Target, the tellurite resistance protein TerB from a Candidatus Melainabacteria bacterium: MGFFDKLRQSASDAKAALTTKVSQFKNSTFRDAVMGICALVASADGNVSDEEKQAIGSLITSLDALKCFAPADLIAKFNEYCDAISKDKTFGPITVYSIVGKIKGKGEQPDVALQVALAIANADGNFDDKEKARVKEICRTLGVDATTYVS

Starting minibinder, 63 residues: SDEEEKRELLEEALKQVKKAKGILKNLYSIFTLAKDPKKVKEIEEMMKAIDKVEKRIEKALSQ

The site is mostly helical. The binder's first helix lies along the target's Leu7, Ser10, Ala11 and Ala14 and reaches across to Asp111, Val112 and Gln115, while its second helix covers target Phe3, Lys6 and Leu7. Every structure and binding effect here is computed, not measured. Mutations always refer to the binder, and each variant is compared with the parent sequence, meaning the best design so far.

A34E replaces an alanine that only grazes the target's Ala17 and Lys21. Predicted affinity declines from the parent sequence. The variant has no reliable pose; perhaps glutamate is too large here, despite the lysine nearby.

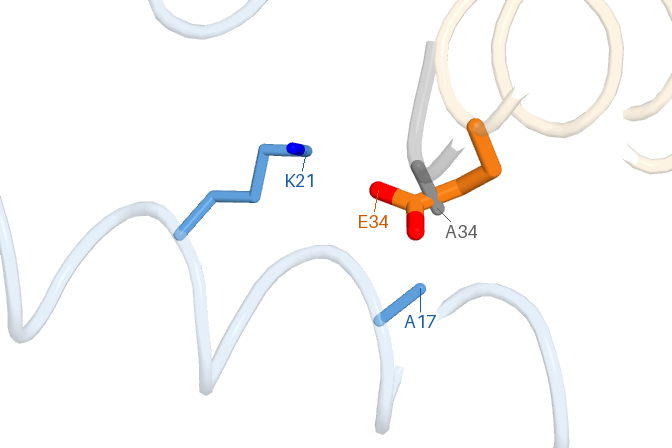
A34E beside target Ala17 and Lys21, with the old side chain gray, the new one orange and target residues blue. The close-ups each come from a single predicted structure, whose polar contacts are dashed; the discussion ignores those that don't recur across predictions.

A49E changes a second-helix alanine that has no consistent contact with the target. The way I read the prediction, this is a gain for binding. Glu49 lies against target Phe3 and forms a salt bridge with Lys6, so the added reach and complementary charge probably both help. The mutation is carried forward.

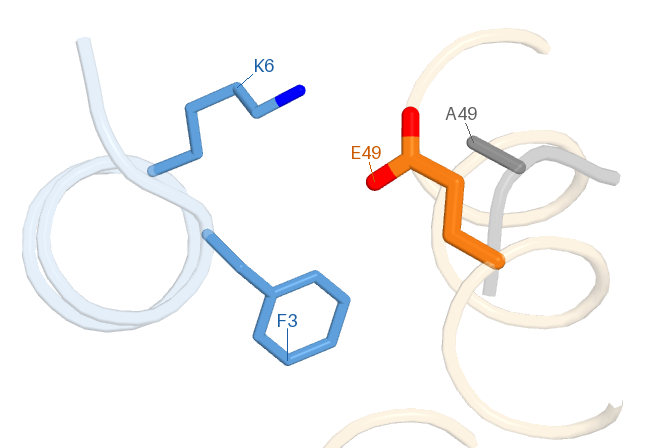
A49E with target Phe3 and Lys6.

M46L alters the methionine resting on the target's Phe3, Lys6 and Leu7. The predicted outcome is a loss of affinity. Leu46 keeps Phe3 and Lys6 but loses Leu7, although binder Leu24 picks up Phe3. A shorter, branched chain apparently fills this space less well.

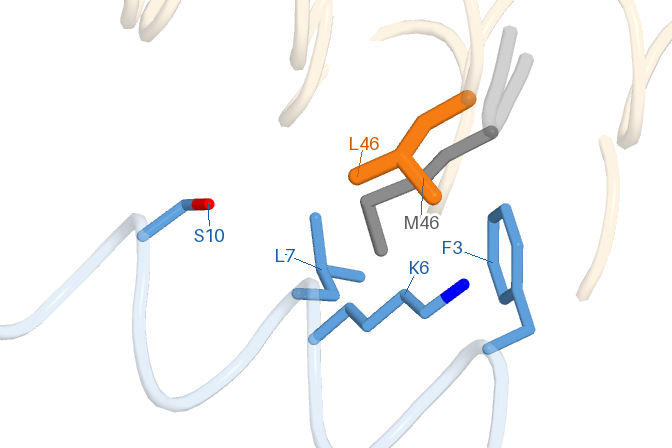
M46L with target Phe3, Lys6, Leu7 and Ser10.

M46F puts an aromatic ring in place of the same methionine. The model suggests that it severely hinders recognition of the target. No dependable pose emerges, and I suspect a rigid ring cannot follow the surface as flexible methionine does.

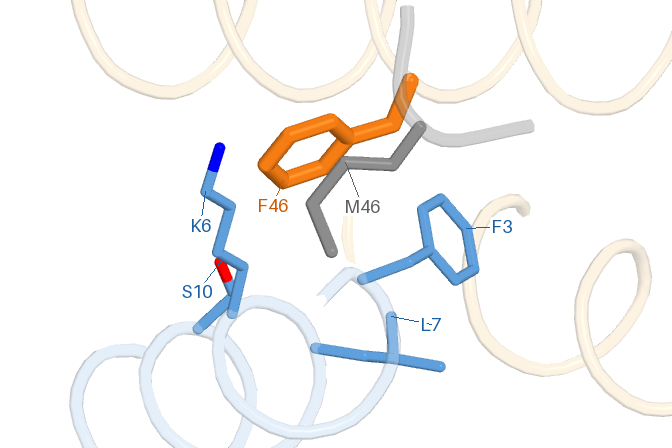
M46F with target Phe3, Lys6, Leu7 and Ser10.

I30K+L33Q changes two first-helix residues: Ile30 touches target Ala14, Leu18 and Gln115, and Leu33 touches Asp111 and Val112. With both mutations made, expected affinity drops steeply. The complex cannot be modelled with confidence. Burying lysine's charge could be costly, but its effect cannot be separated from the glutamine's.

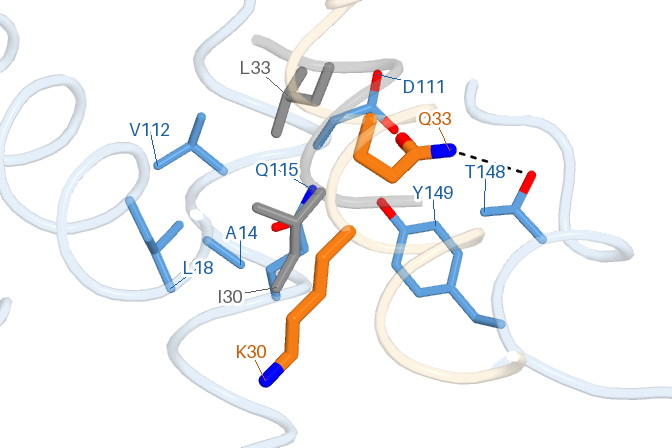
I30K+L33Q with target Ala14, Leu18, Asp111, Val112 and Gln115.

L27I rebranches the leucine sitting over the target's Ser10 and Ala11. Computed affinity falls below that of the parent sequence. Ile27 keeps these contacts and adds Ala14, while the salt bridge from binder Lys35 to target Glu108 disappears. The local contacts do not explain the decline.

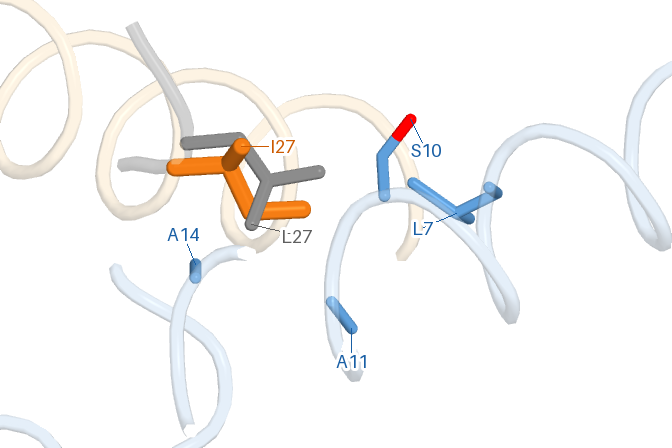
L27I with target Leu7, Ser10, Ala11 and Ala14.

I30L+M46W changes both the isoleucine on target Ala14, Leu18 and Gln115 and the methionine on Phe3, Lys6 and Leu7. As I see it, the pair is a large predicted loss for binding. The binder's placement becomes uncertain. Tryptophan is my suspect, given phenylalanine's result at 46, but Leu30 may contribute.

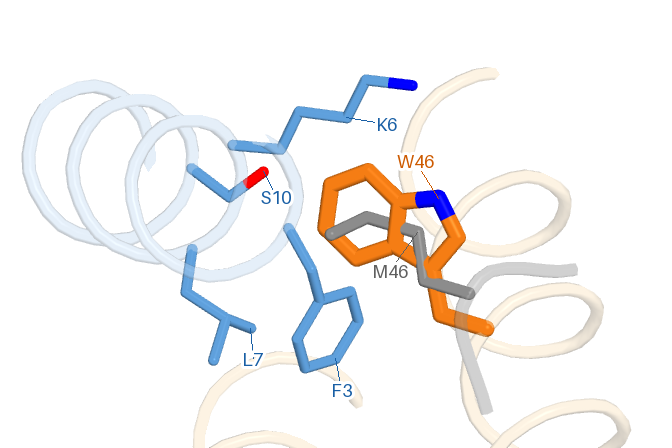
M46W with target Phe3, Lys6, Leu7 and Ser10.

N26L replaces a first-helix asparagine that just brushes the target's Gln115. Here the prediction is a gain of affinity. Leu26 nestles against Gln115, Leu118, Ala119 and Tyr149, probably burying a largely nonpolar patch that asparagine left unused. Binder Ile23 now reaches target Asn122, and Lys25 engages Tyr149 and the Thr147 backbone. Binder Leu33 lets go of Asp111 and Val112, and Lys35 of Glu108. Leu26 joins Glu49 in the parent sequence.

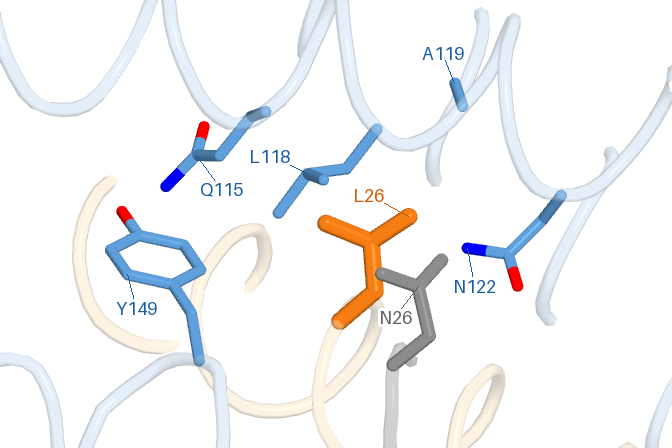
N26L with target Gln115, Leu118, Ala119, Asn122 and Tyr149.

L27K+S29N changes the leucine over target Ser10 and Ala11, along with a serine that touches Tyr149 and hydrogen-bonds through its backbone to Gln115. The model indicates that recognition suffers badly. It offers no trustworthy pose. Lysine would find no countercharge among those small target residues, though Asn29 could also be responsible.

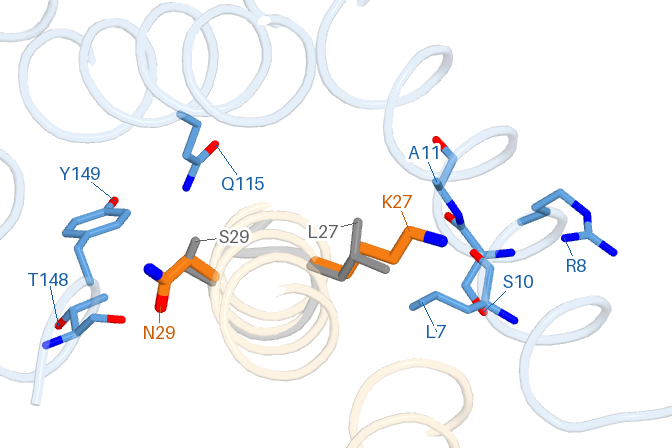
L27K+S29N, laid onto the earlier design's pose, with target Ser10, Ala11, Gln115 and Tyr149.

L26F enlarges the leucine held by target Gln115, Leu118, Ala119 and Tyr149. With this mutation, predicted affinity slips. Phe26 retains all but Tyr149; binder Lys25 also loses Tyr149, and Ile23 loses Asn122. New contacts from Lys25 to target Ser151 and from Leu33 to Asp111 apparently do not compensate. The ring may be too bulky to seat the helix as before.

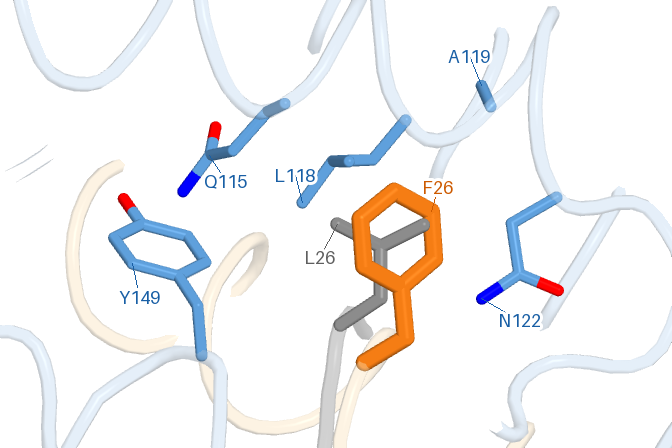
L26F with target Gln115, Leu118, Ala119, Asn122 and Tyr149.

L27K+S29A pairs lysine over target Ser10 and Ala11 with alanine in place of the serine beside Gln115 and Tyr149. Modelled affinity is far below that of the parent sequence. Again the pose is unresolved. The shared Lys27 is the likeliest cause, although both variants also remove Ser29.

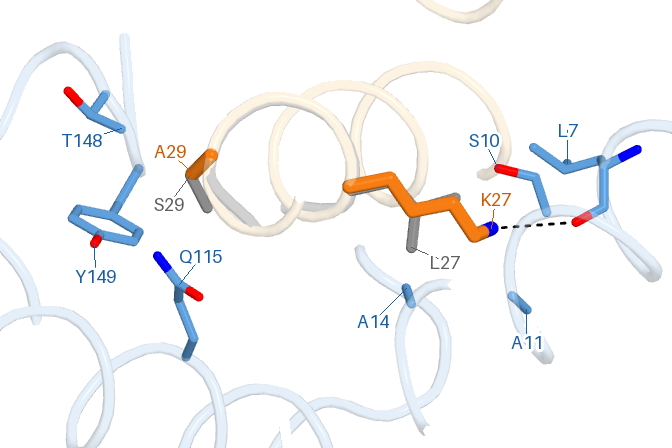
L27K+S29A with target Ser10, Ala11, Ala14, Gln115 and Tyr149.

K25R exchanges a lysine that hydrogen-bonds to the target's Thr147 backbone and lies along Tyr149 and Val150. I read this as roughly a non-event for predicted binding. Arg25 preserves those interactions and adds Thr148 and Ser151, suggesting that either long, basic side chain serves. The parent sequence keeps lysine.

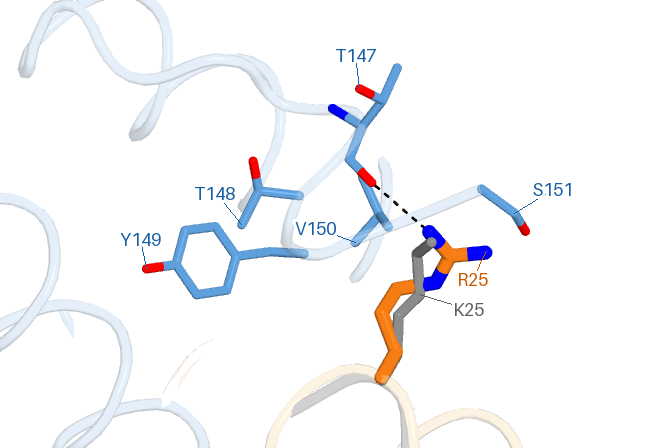
K25R with target Thr147 through Ser151.

G22N+L27V changes a first-helix glycine with no persistent target contact and the leucine over Ser10 and Ala11. The computed outcome is higher affinity. Asn22 rests on target Phe127 and hydrogen-bonds to its backbone and to Lys132, while Val27 covers Ser10, Ala11 and Ala14. Some packing goes: binder Leu26 with Tyr149, Ile30 with Leu18, and Lys39 with Asp13. The new polar anchor is an attractive explanation, since isoleucine at 27 makes the same contacts as valine without benefit, but neither mutation is tested alone. Both are carried forward.

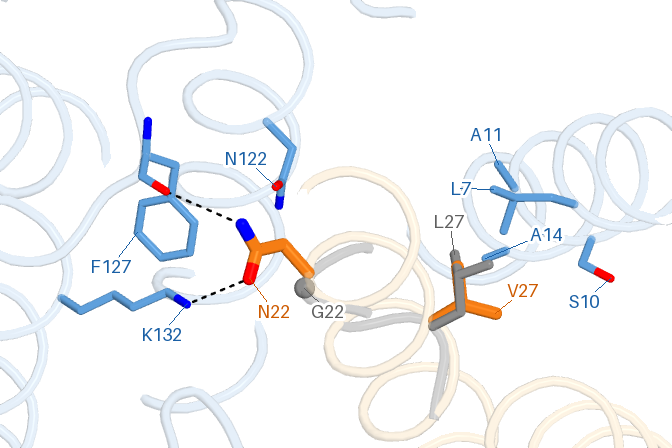
G22N+L27V with target Ser10, Ala11, Ala14, Phe127 and Lys132.

L24I+L33Y changes Leu24, on target Leu7, and Leu33, which now leans on Glu108. The model suggests that the pair weakens recognition. Ile24 adds Phe3, Tyr33 trades Glu108 for packing and a hydrogen bond with Asp111, and binder Ile30 regains Leu18. These contacts look reasonable and leave the loss unexplained.

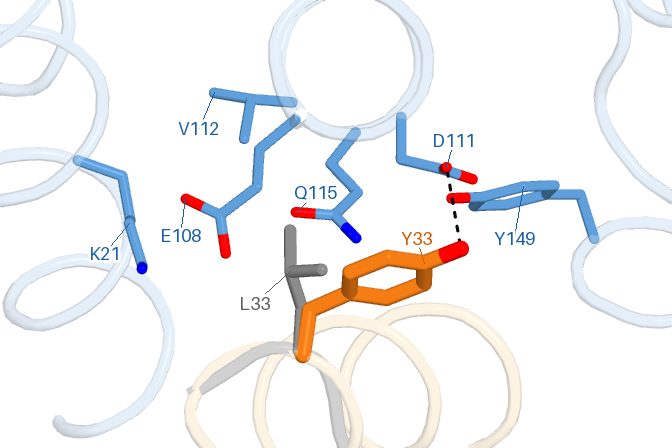
L33Y with target Glu108, Asp111, Val112 and Gln115.

L26R introduces a charge where leucine meets target Gln115, Leu118 and Ala119. Where this mutation is made, expected affinity falls. Arg26 keeps only Leu118 of these and hydrogen-bonds to Asn122. Neighbouring binder residues gain contacts with target Gly125 and Asn126, but Asn22 loses Lys132, Ile23 loses Asn122 and Lys25 loses Tyr149. The new polar bonds seem a poor exchange for snug nonpolar packing.

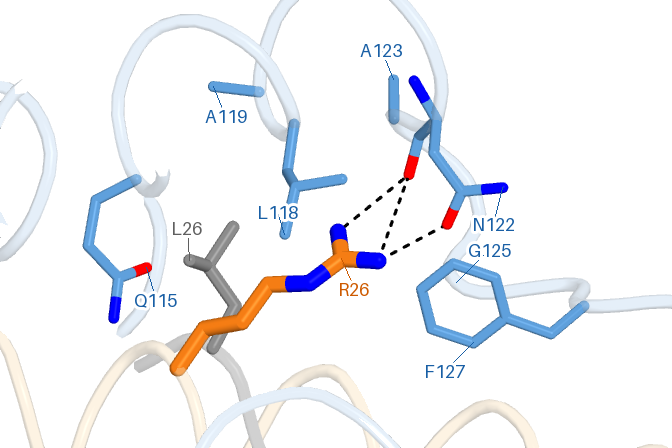
L26R with target Gln115, Leu118, Ala119, Asn122 and Gly125.

L26N returns that leucine, on target Gln115, Leu118 and Ala119, to the starting asparagine. Predicted affinity declines sharply from the parent sequence. Asn26 hardly reaches Gln115, binder Asn22 loses its Phe127 packing and Lys132 bond, and Ile23 leaves Asn122. Binder Ile30 and Leu33 recover their starting contacts, so I infer that Leu26 helps hold the helix where Asn22 can engage.

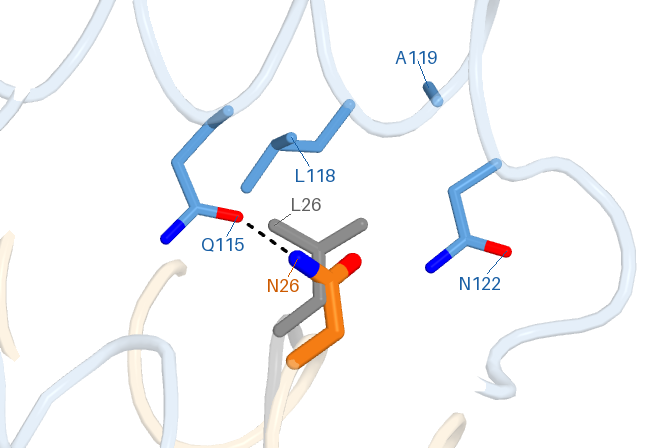
L26N with target Gln115, Leu118, Ala119 and Asn122.

V27S+I30V shrinks the valine on target Ser10, Ala11 and Ala14 and the isoleucine on Ala14 and Gln115. To my eye, the prediction is a loss for binding. Ser27 gives up its packing for a hydrogen bond to Ser10, while Val30 keeps its contacts and adds Leu18. Binder Leu33 gains Asp111, but Asn22 loses Lys132 and Ile23 loses Asn122. Reduced nonpolar burial is a plausible cause, though either mutation could account for it.

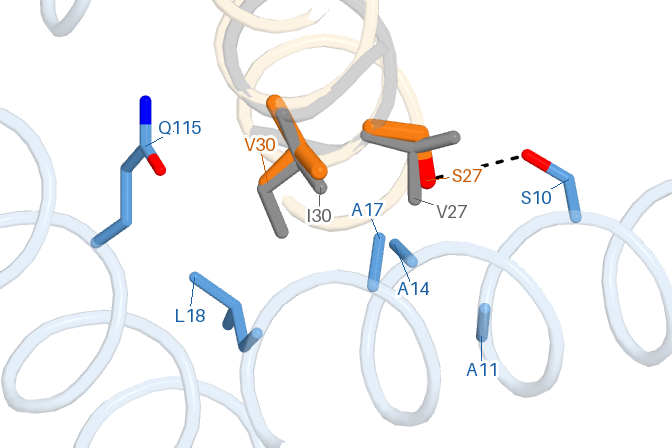
V27S+I30V with target Ser10, Ala11, Ala14, Leu18 and Gln115.

The best design is the starting binder with G22N+N26L+L27V+A49E. Its interface is modelled with confidence, and it is predicted to bind far better than the start.

Final sequence: SDEEEKRELLEEALKQVKKAKNILKLVYSIFTLAKDPKKVKEIEEMMKEIDKVEKRIEKALSQ

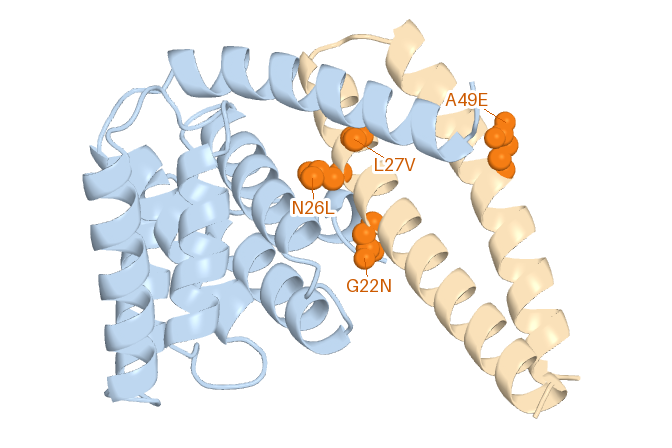
The whole final complex, with the target pale blue, the binder pale orange and side chains that differ from the start as orange spheres.

For this target, the predictions favor a nonpolar core with polar partners at its edges. The clearest preferences are leucine at binder position 26, against target Gln115, Leu118 and Ala119, and methionine at 46, across Phe3, Lys6 and Leu7. Aliphatic residues at 23, 24, 27, 30 and 50, together with Phe31, cover the target's N-terminal helix. At the edges, the predictions favor glutamate at 49 for target Lys6, lysine or arginine at 25 for the Thr147 backbone, and asparagine at 22 for Phe127 and Lys132, the last supported only in combination with Val27. Ser29 beside target Gln115 and Lys39 opposite Asp13 are retained.

The predictions argue against aromatic rings at 26 or 46, leucine at 46, asparagine or arginine at 26, isoleucine at 27 and glutamate at 34. Lysine at 27 or 30 and serine at 27 also look unfavorable, though only from paired mutations. Extra contacts alone are a poor guide: several variants gain them and are still predicted to bind less well.